Designing a minibinder against a Bacillus TlpA family protein

The target, a TlpA family protein disulfide reductase from Bacillus or possibly one domain of it, has this sequence: MLKEYLQNGRAVMLLFVNTTCMTCKSILSDMRQHISSDDTQFMFINGDEQGDDALLLQLLPDQAVYMRSSQIMELYGVTIVPQAILIDEHGIILQRKSVQNAKQFEQLLHAS

The starting binder is 69 residues long: NPKTLRHLAKFLRRAIKIVLKHKKPGDGVVVEVPGNEVAVKVKDKKIRRKILKEVRQAYKEFLEKVAAQ

The two are predicted to dock like this:
Amino acid sequence: MLKEYLQNGRAVMLLFVNTTCMTCKSILSDMRQHISSDDTQFMFINGDEQGDDALLLQLLPDQAVYMRSSQIMELYGVTIVPQAILIDEHGIILQRKSVQNAKQFEQLLHAS
Amino acid sequence: NPKTLRHLAKFLRRAIKIVLKHKKPGDGVVVEVPGNEVAVKVKDKKIRRKILKEVRQAYKEFLEKVAAQ
Repeated sequence: MLKEYLQNGRAVMLLFVNTTCMTCKSILSDMRQHISSDDTQFMFINGDEQGDDALLLQLLPDQAVYMRSSQIMELYGVTIVPQAILIDEHGIILQRKSVQNAKQFEQLLHAS
Repeated sequence: NPKTLRHLAKFLRRAIKIVLKHKKPGDGVVVEVPGNEVAVKVKDKKIRRKILKEVRQAYKEFLEKVAAQ
């Protein structure tokens, strides 16, 4: 159900990260195996605009959309990373969850 | 403010569509919110400029909608 929303472009999955977050780097490294479709509406948001994000950029999937914005992170009230937020086509948060590994992220995509 | 979040979500979805419309397989795109450096992995300079121009315009439209509410 959730994966269908993402593939149909009706929803966007936001993954919030930081430049100093070791868990975020681990998740990104593993997610390259699980993000293979151009149909998926994923966006990675780094809230640390002044940090050195060279390593994060190396770990991103080649088809990733990535933003540096503390403002978007603040608007969504994200204080703990990594955190996934699913928003629908109307801007409503369908789900918000702190994720600690790629398995939890995959389980979020299949949640009922 | 739920109206602001609604407009923000529209911008985010549009930014994704703009990137996916223009990028080629194997390309990645880094887009920063205006006021910061924008980094784009797309190798073709013309495609990169087009993505940046369109995303910046979409962000401007978002700001205008928030200001008007």

The site has two adjoining parts. The binder's first helix lays Leu5, Leu8, Phe11, Leu12, Ile16 and Val19 across a largely hydrophobic target surface, including Val12, Leu14, Met43, Val65 and Met67 on strands and Ile72, Leu75 and Tyr76 on a helix. Beside this, a binder strand runs along a target strand. Binder Val31 pairs backbone to backbone with target Tyr66, and binder Glu32 forms a salt bridge with target Arg68.

All structures and binding outcomes here are computed, not measured. Each candidate is made from the incumbent, the best design so far, and compared with it.

We begin with R13Q and V29T together. Binder Arg13, on the first helix, rests against target Val12 and Glu89, while loop residue Val29 grazes target Asp62 and Ala64 through Tyr66. With these mutations, the binder is predicted to bind as before, and the incumbent stays. Gln13 keeps both neighbors and hydrogen-bonds to the backbone of target Asp88, Thr29 remains peripheral, and binder Ala9 settles against target Ile87. A neutral polar side chain appears acceptable at 13, at least in this pairing.

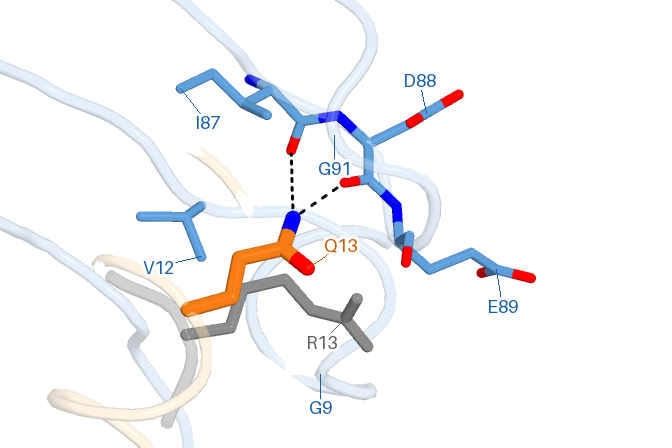
R13Q near target Val12, Asp88 and Glu89, with the old side chain gray, the new one orange and target residues blue. Dashes in these pictures mark polar contacts in a single prediction; a bond that most other predictions lack is treated as absent in the text.

N36T changes a binder loop residue that has no lasting contact with the target. The predicted affinity matches the incumbent's, so it is not adopted. Thr36 makes no contact either, but the pose shifts. Binder Val30 and Val31 leave target Tyr66, while binder Glu37 and Ala39 pair with the backbone of target Arg68 and Tyr66, and binder Val38 meets target Met67. The target strand finds a different partner, which may explain the even result.

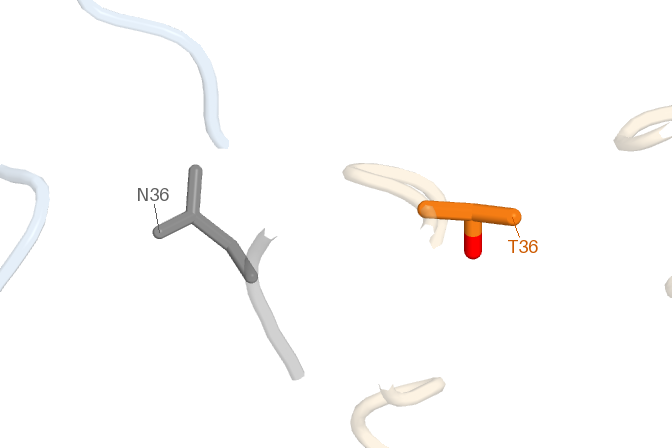
N36T, with the old binder laid onto the new pose and no target residue close enough to draw.

V30W enlarges a binder strand residue that sits against target Leu57 and Tyr66. The model expects binding to hold, and the incumbent remains. Trp30 keeps both contacts and also reaches target Leu60. There is evidently room for a large ring, but no apparent reward for it.

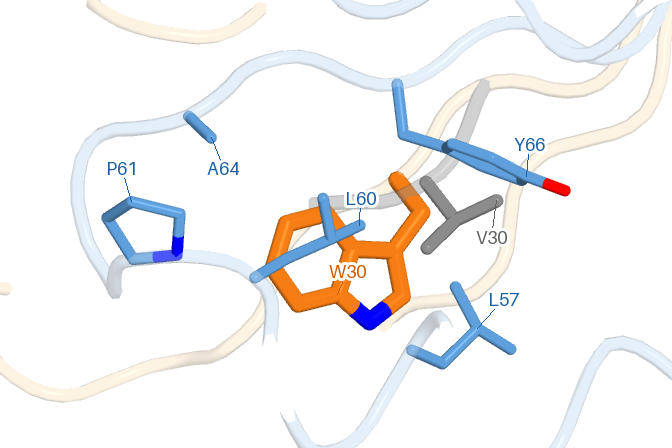
V30W beside target Leu57, Leu60 and Tyr66.

The next candidate combines L8E and L12I on the first helix. Binder Leu8 touches target Ile72, Leu75 and Tyr76, and binder Leu12 touches target Leu14, Met43 and Met67. Compared with the incumbent, the pair gives looser predicted binding and is dropped. Glu8 loses Tyr76, while Ile12 trades Met67 for Ile72 and Tyr76. Binder Val31 gains a backbone hydrogen bond to target Arg68, but binder Lys41 comes near that same positive residue. A carboxylate against hydrophobic side chains is a plausible cost, as is the changed shape at 12, and we cannot separate them.

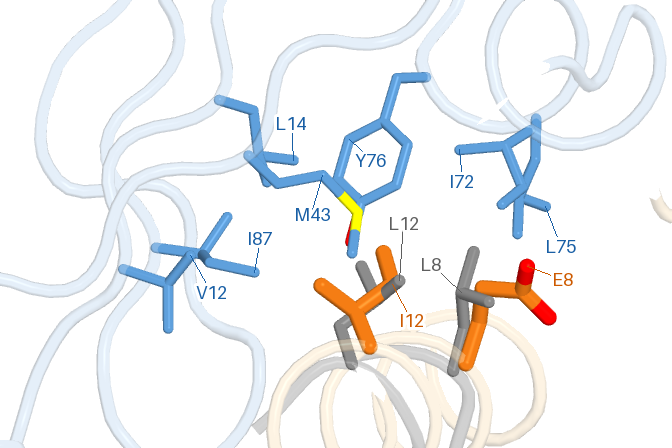
L8E and L12I among target Leu14, Met43, Ile72, Leu75 and Tyr76.

A9K replaces a small residue on the first helix that lightly brushes target Tyr76, Ile87 and Gly91. The predicted effect is strongly unfavorable, and the mutation is discarded. No reliable pose emerges, so there are no new contacts to read. Alanine probably occupies a space too tight for a long, charged side chain. Light contact does not always mean spare room.

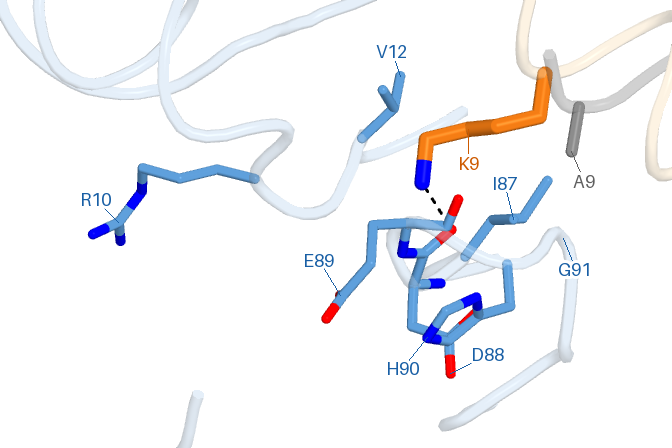
A9K near target Val12, Ile87 and Gly91.

V30G removes the binder side chain that lies on target Leu57 and Tyr66. The binder is expected to bind about as readily as before, leaving the incumbent in place. Gly30 only skims Tyr66. Since glycine, valine and tryptophan fare alike, this side chain seems to contribute little.

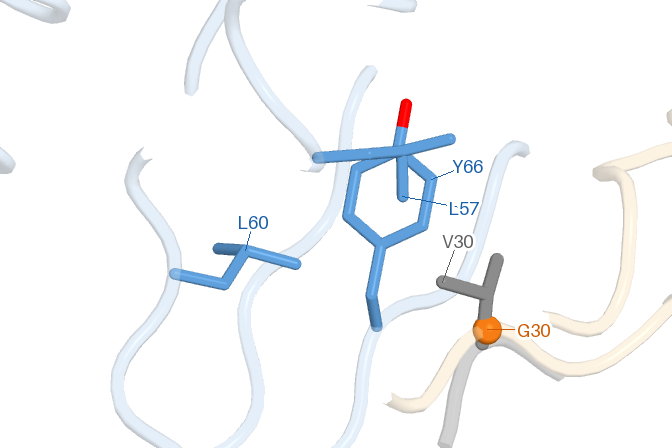
V30G beside target Leu57, Leu60 and Tyr66.

K23Y alters the binder loop after the first helix, where lysine makes glancing contact with target Asp62 and Gln63. The computed affinity is level with the incumbent's, and the mutation is left behind. Tyr23 lies more fully against both residues, but an aromatic ring presumably gains little from such polar partners.

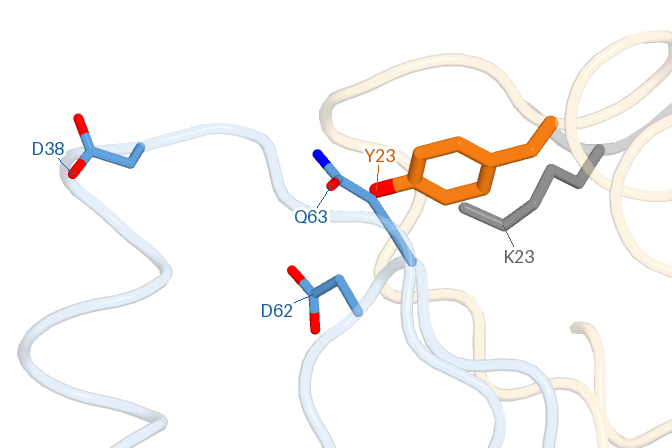
K23Y near target Asp38, Asp62 and Gln63.

Now consider L8A with L20K, both on the first helix. Binder Leu8 lies on target Ile72, Leu75 and Tyr76, whereas Leu20 has no consistent partner. The model expects binding to rise sharply, and this candidate becomes the incumbent. Ala8 only brushes Leu75 and Tyr76. Lys20 lies against target Val65 and hydrogen-bonds to the backbone of target Thr40. Binder Leu12 adds target Ile72 and Tyr76, and binder Arg6 meets target Gly91. The smaller residue at 8 may let the helix seat better, while lysine offers a donor that leucine lacks. Neither mutation is tested alone, so the credit belongs to the pair.

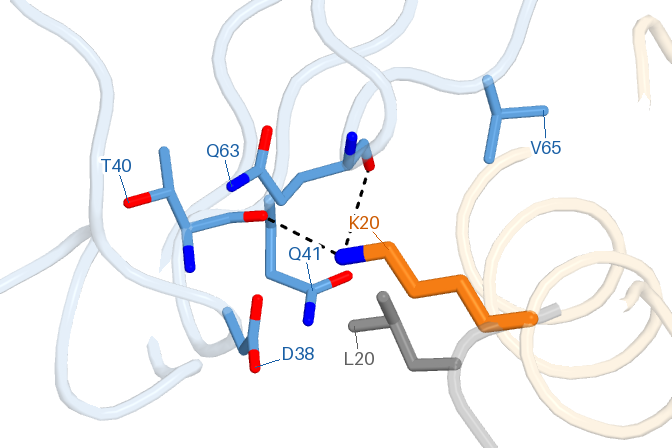
L20K near target Asp38, Thr40, Gln63 and Val65.

K43A shortens a binder loop residue that does not engage the target. Against the new incumbent, it produces weaker predicted binding and is set aside. Ala43 is also out of contact, although binder Val33 loses its backbone hydrogen bond to target Ser69. Any effect is presumably indirect, and the contacts offer no firm explanation.

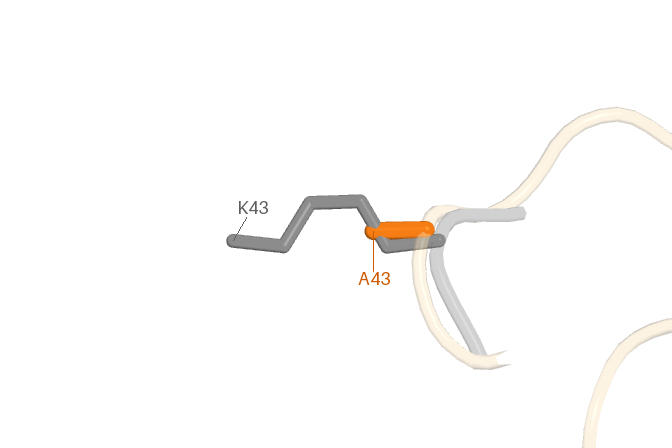
K43A, with no target residue close enough to draw.

R13M returns to binder Arg13, which in this incumbent touches target Val12 and Glu89 and hydrogen-bonds to the backbone of target Gly9 and Arg10. The prediction is unfavorable, so arginine stays. Met13 touches target Ala11, Val12 and Glu89, and binder Ile16 gains target Gln41, but the hydrogen bonds from 13 are gone. Both arginine and the earlier glutamine can donate to backbone carbonyls. Methionine cannot, which likely accounts for the difference.

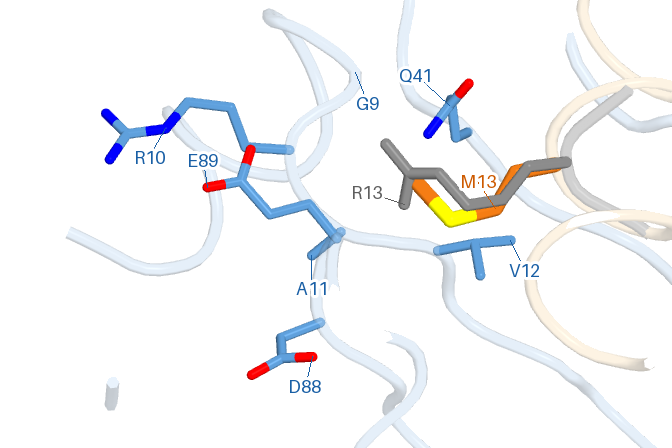
R13M among target Gly9, Arg10, Ala11, Val12 and Glu89.

G28K adds a side chain in the loop before the binder strand, where glycine has no stable target contact. The binder is now predicted to bind more readily, and the mutation joins the incumbent. Lys28 hydrogen-bonds to the backbone of target Leu57, a new attachment that probably explains the gain. The bond from binder Val33 to target Ser69 disappears here too, so losing it need not be harmful.

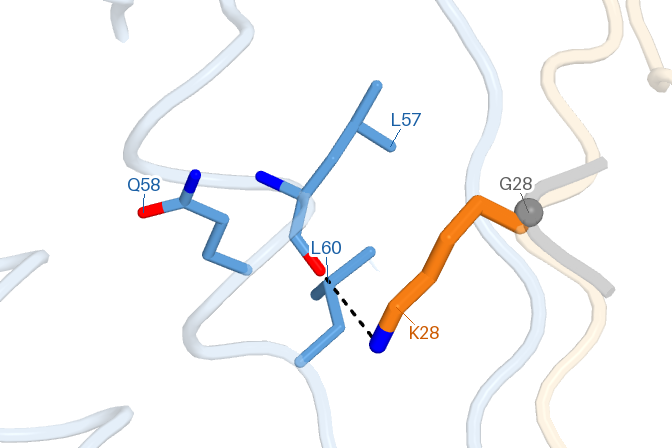
G28K near target Leu57, Gln58 and Leu60.

F62Y adds a hydroxyl to a residue on the binder's second helix that just reaches target Leu75. The expected affinity equals the incumbent's, and phenylalanine is kept. Tyr62 makes the same faint contact, and its hydroxyl apparently finds no partner on the target.

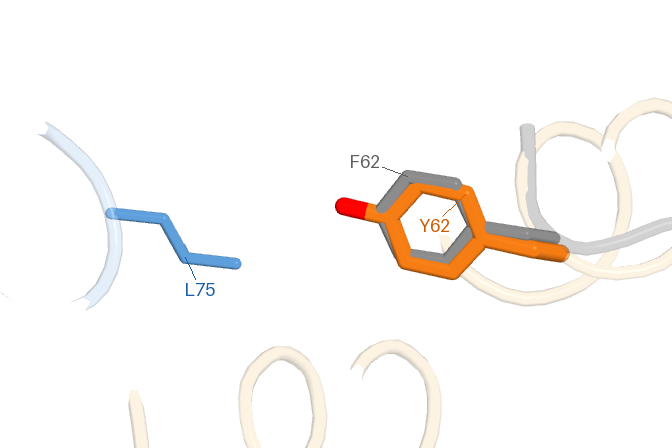
F62Y beside target Leu75.

P25F and V29A come together in the loop before the binder strand. Pro25 grazes target Asp62, and Val29 grazes target Tyr66. The model expects binding to fall, so neither is retained. Phe25 presses on Asp62 and Ala29 stays marginal. Meanwhile, target Asp62 loses both its salt bridge to binder Lys23 and its hydrogen bond to the backbone of binder Gly26. Removing proline may reshape the loop, or the ring may displace these polar partners, though V29A could also contribute.

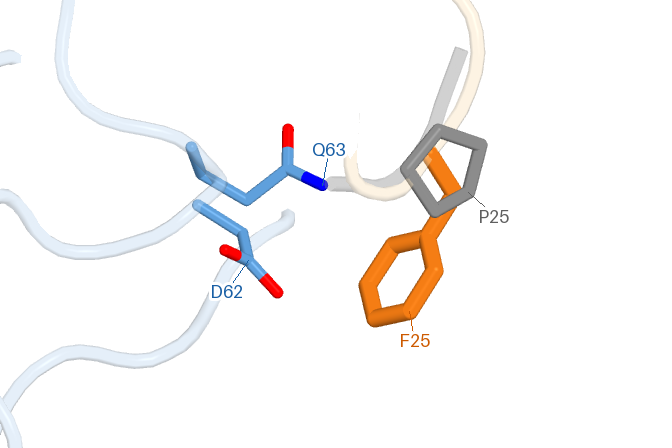
P25F near target Asp62 and Gln63.

Another candidate pairs K10L, on the binder's first helix, with K43A in a loop. Neither lysine holds a target contact. Compared with the incumbent, the pair gives equivalent predicted binding and is not adopted. The new side chains also stay clear of the target, while the backbones of binder Ala9 and Val33 gain hydrogen bonds to target Tyr76 and Ser69, respectively. The earlier cost of K43A does not show, but both the incumbent and the accompanying mutation differ, so we cannot say why.

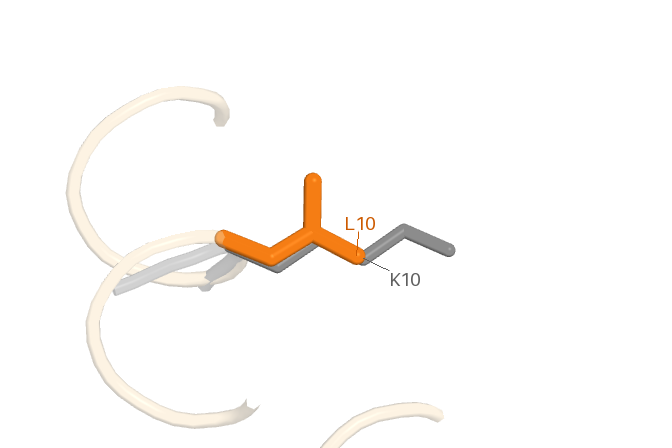
K10L from the candidate with K43A, with no target residue close enough to draw.

K10L is also tried with K65A, on the binder's second helix. Again, neither lysine engages the target. No effect on binding is predicted, and the incumbent stands. Leu10 and Ala65 remain out of contact, and the bond from binder Val33 to target Ser69 returns without evident benefit.

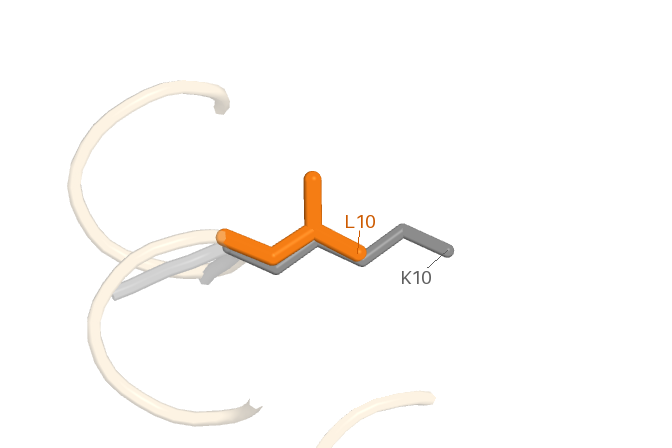
K10L from the candidate with K65A, with no target residue close enough to draw.

P34I changes a binder strand residue that lightly touches target Glu49 and Gln71. With this mutation, the binder is predicted to bind more readily, and it becomes the incumbent. Ile34 itself only skims Gln71, but contacts move elsewhere. Binder Ala8 settles on target Tyr76, binder Arg13 switches a hydrogen bond from the backbone of target Gly9 to that of Asp88, and binder Lys20 shifts its packing from target Val65 to Gln63. Isoleucine suits a strand better than proline does, so the gain may come from backbone geometry that reseats the binder.

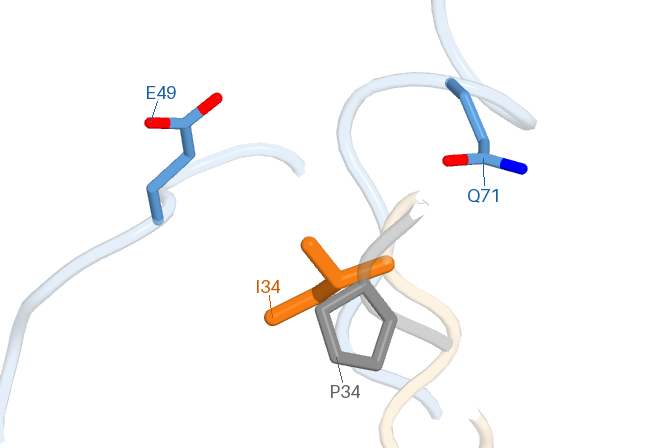
P34I near target Glu49 and Gln71.

The best design overall carries L8A, L20K, G28K and P34I. Its modelled interface is confident, and its predicted binding is far stronger than that of the start.

Its sequence is: NPKTLRHAAKFLRRAIKIVKKHKKPGDKVVVEVIGNEVAVKVKDKKIRRKILKEVRQAYKEFLEKVAAQ

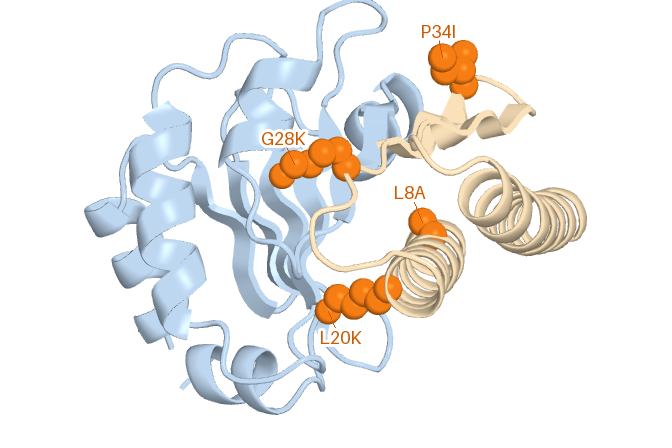
The final complex, with the target pale blue, the binder pale orange and side chains that differ from the start as orange spheres.

What does this target want? The predictions favor a helix with a hydrophobic face. Binder Leu12 sits centrally, against target Leu14, Met43, Met67, Ile72 and Tyr76. Binder Leu5, Phe11, Ile16 and Val19 complete that face, although they are never varied. Alanine suits binder position 9, and also position 8 when paired with Lys20. Alongside, the predictions favor a strand whose Val31 and Val33 pair with the backbone of target Tyr66 and Arg68, with isoleucine preferred to proline at 34 and little preference at 30.

Around the rim, they favor long hydrogen-bond donors that reach the target's backbone: binder Arg13 to target Arg10 and Asp88, binder Lys20 to target Asp38, Thr40 and Gln63, and binder Lys28 to target Leu57. They argue most strongly against lysine at binder position 9, and also against methionine at 13, L8E with L12I, P25F with V29A, and K43A alone. Extra aromatic bulk at 23 or 30 brings no predicted gain.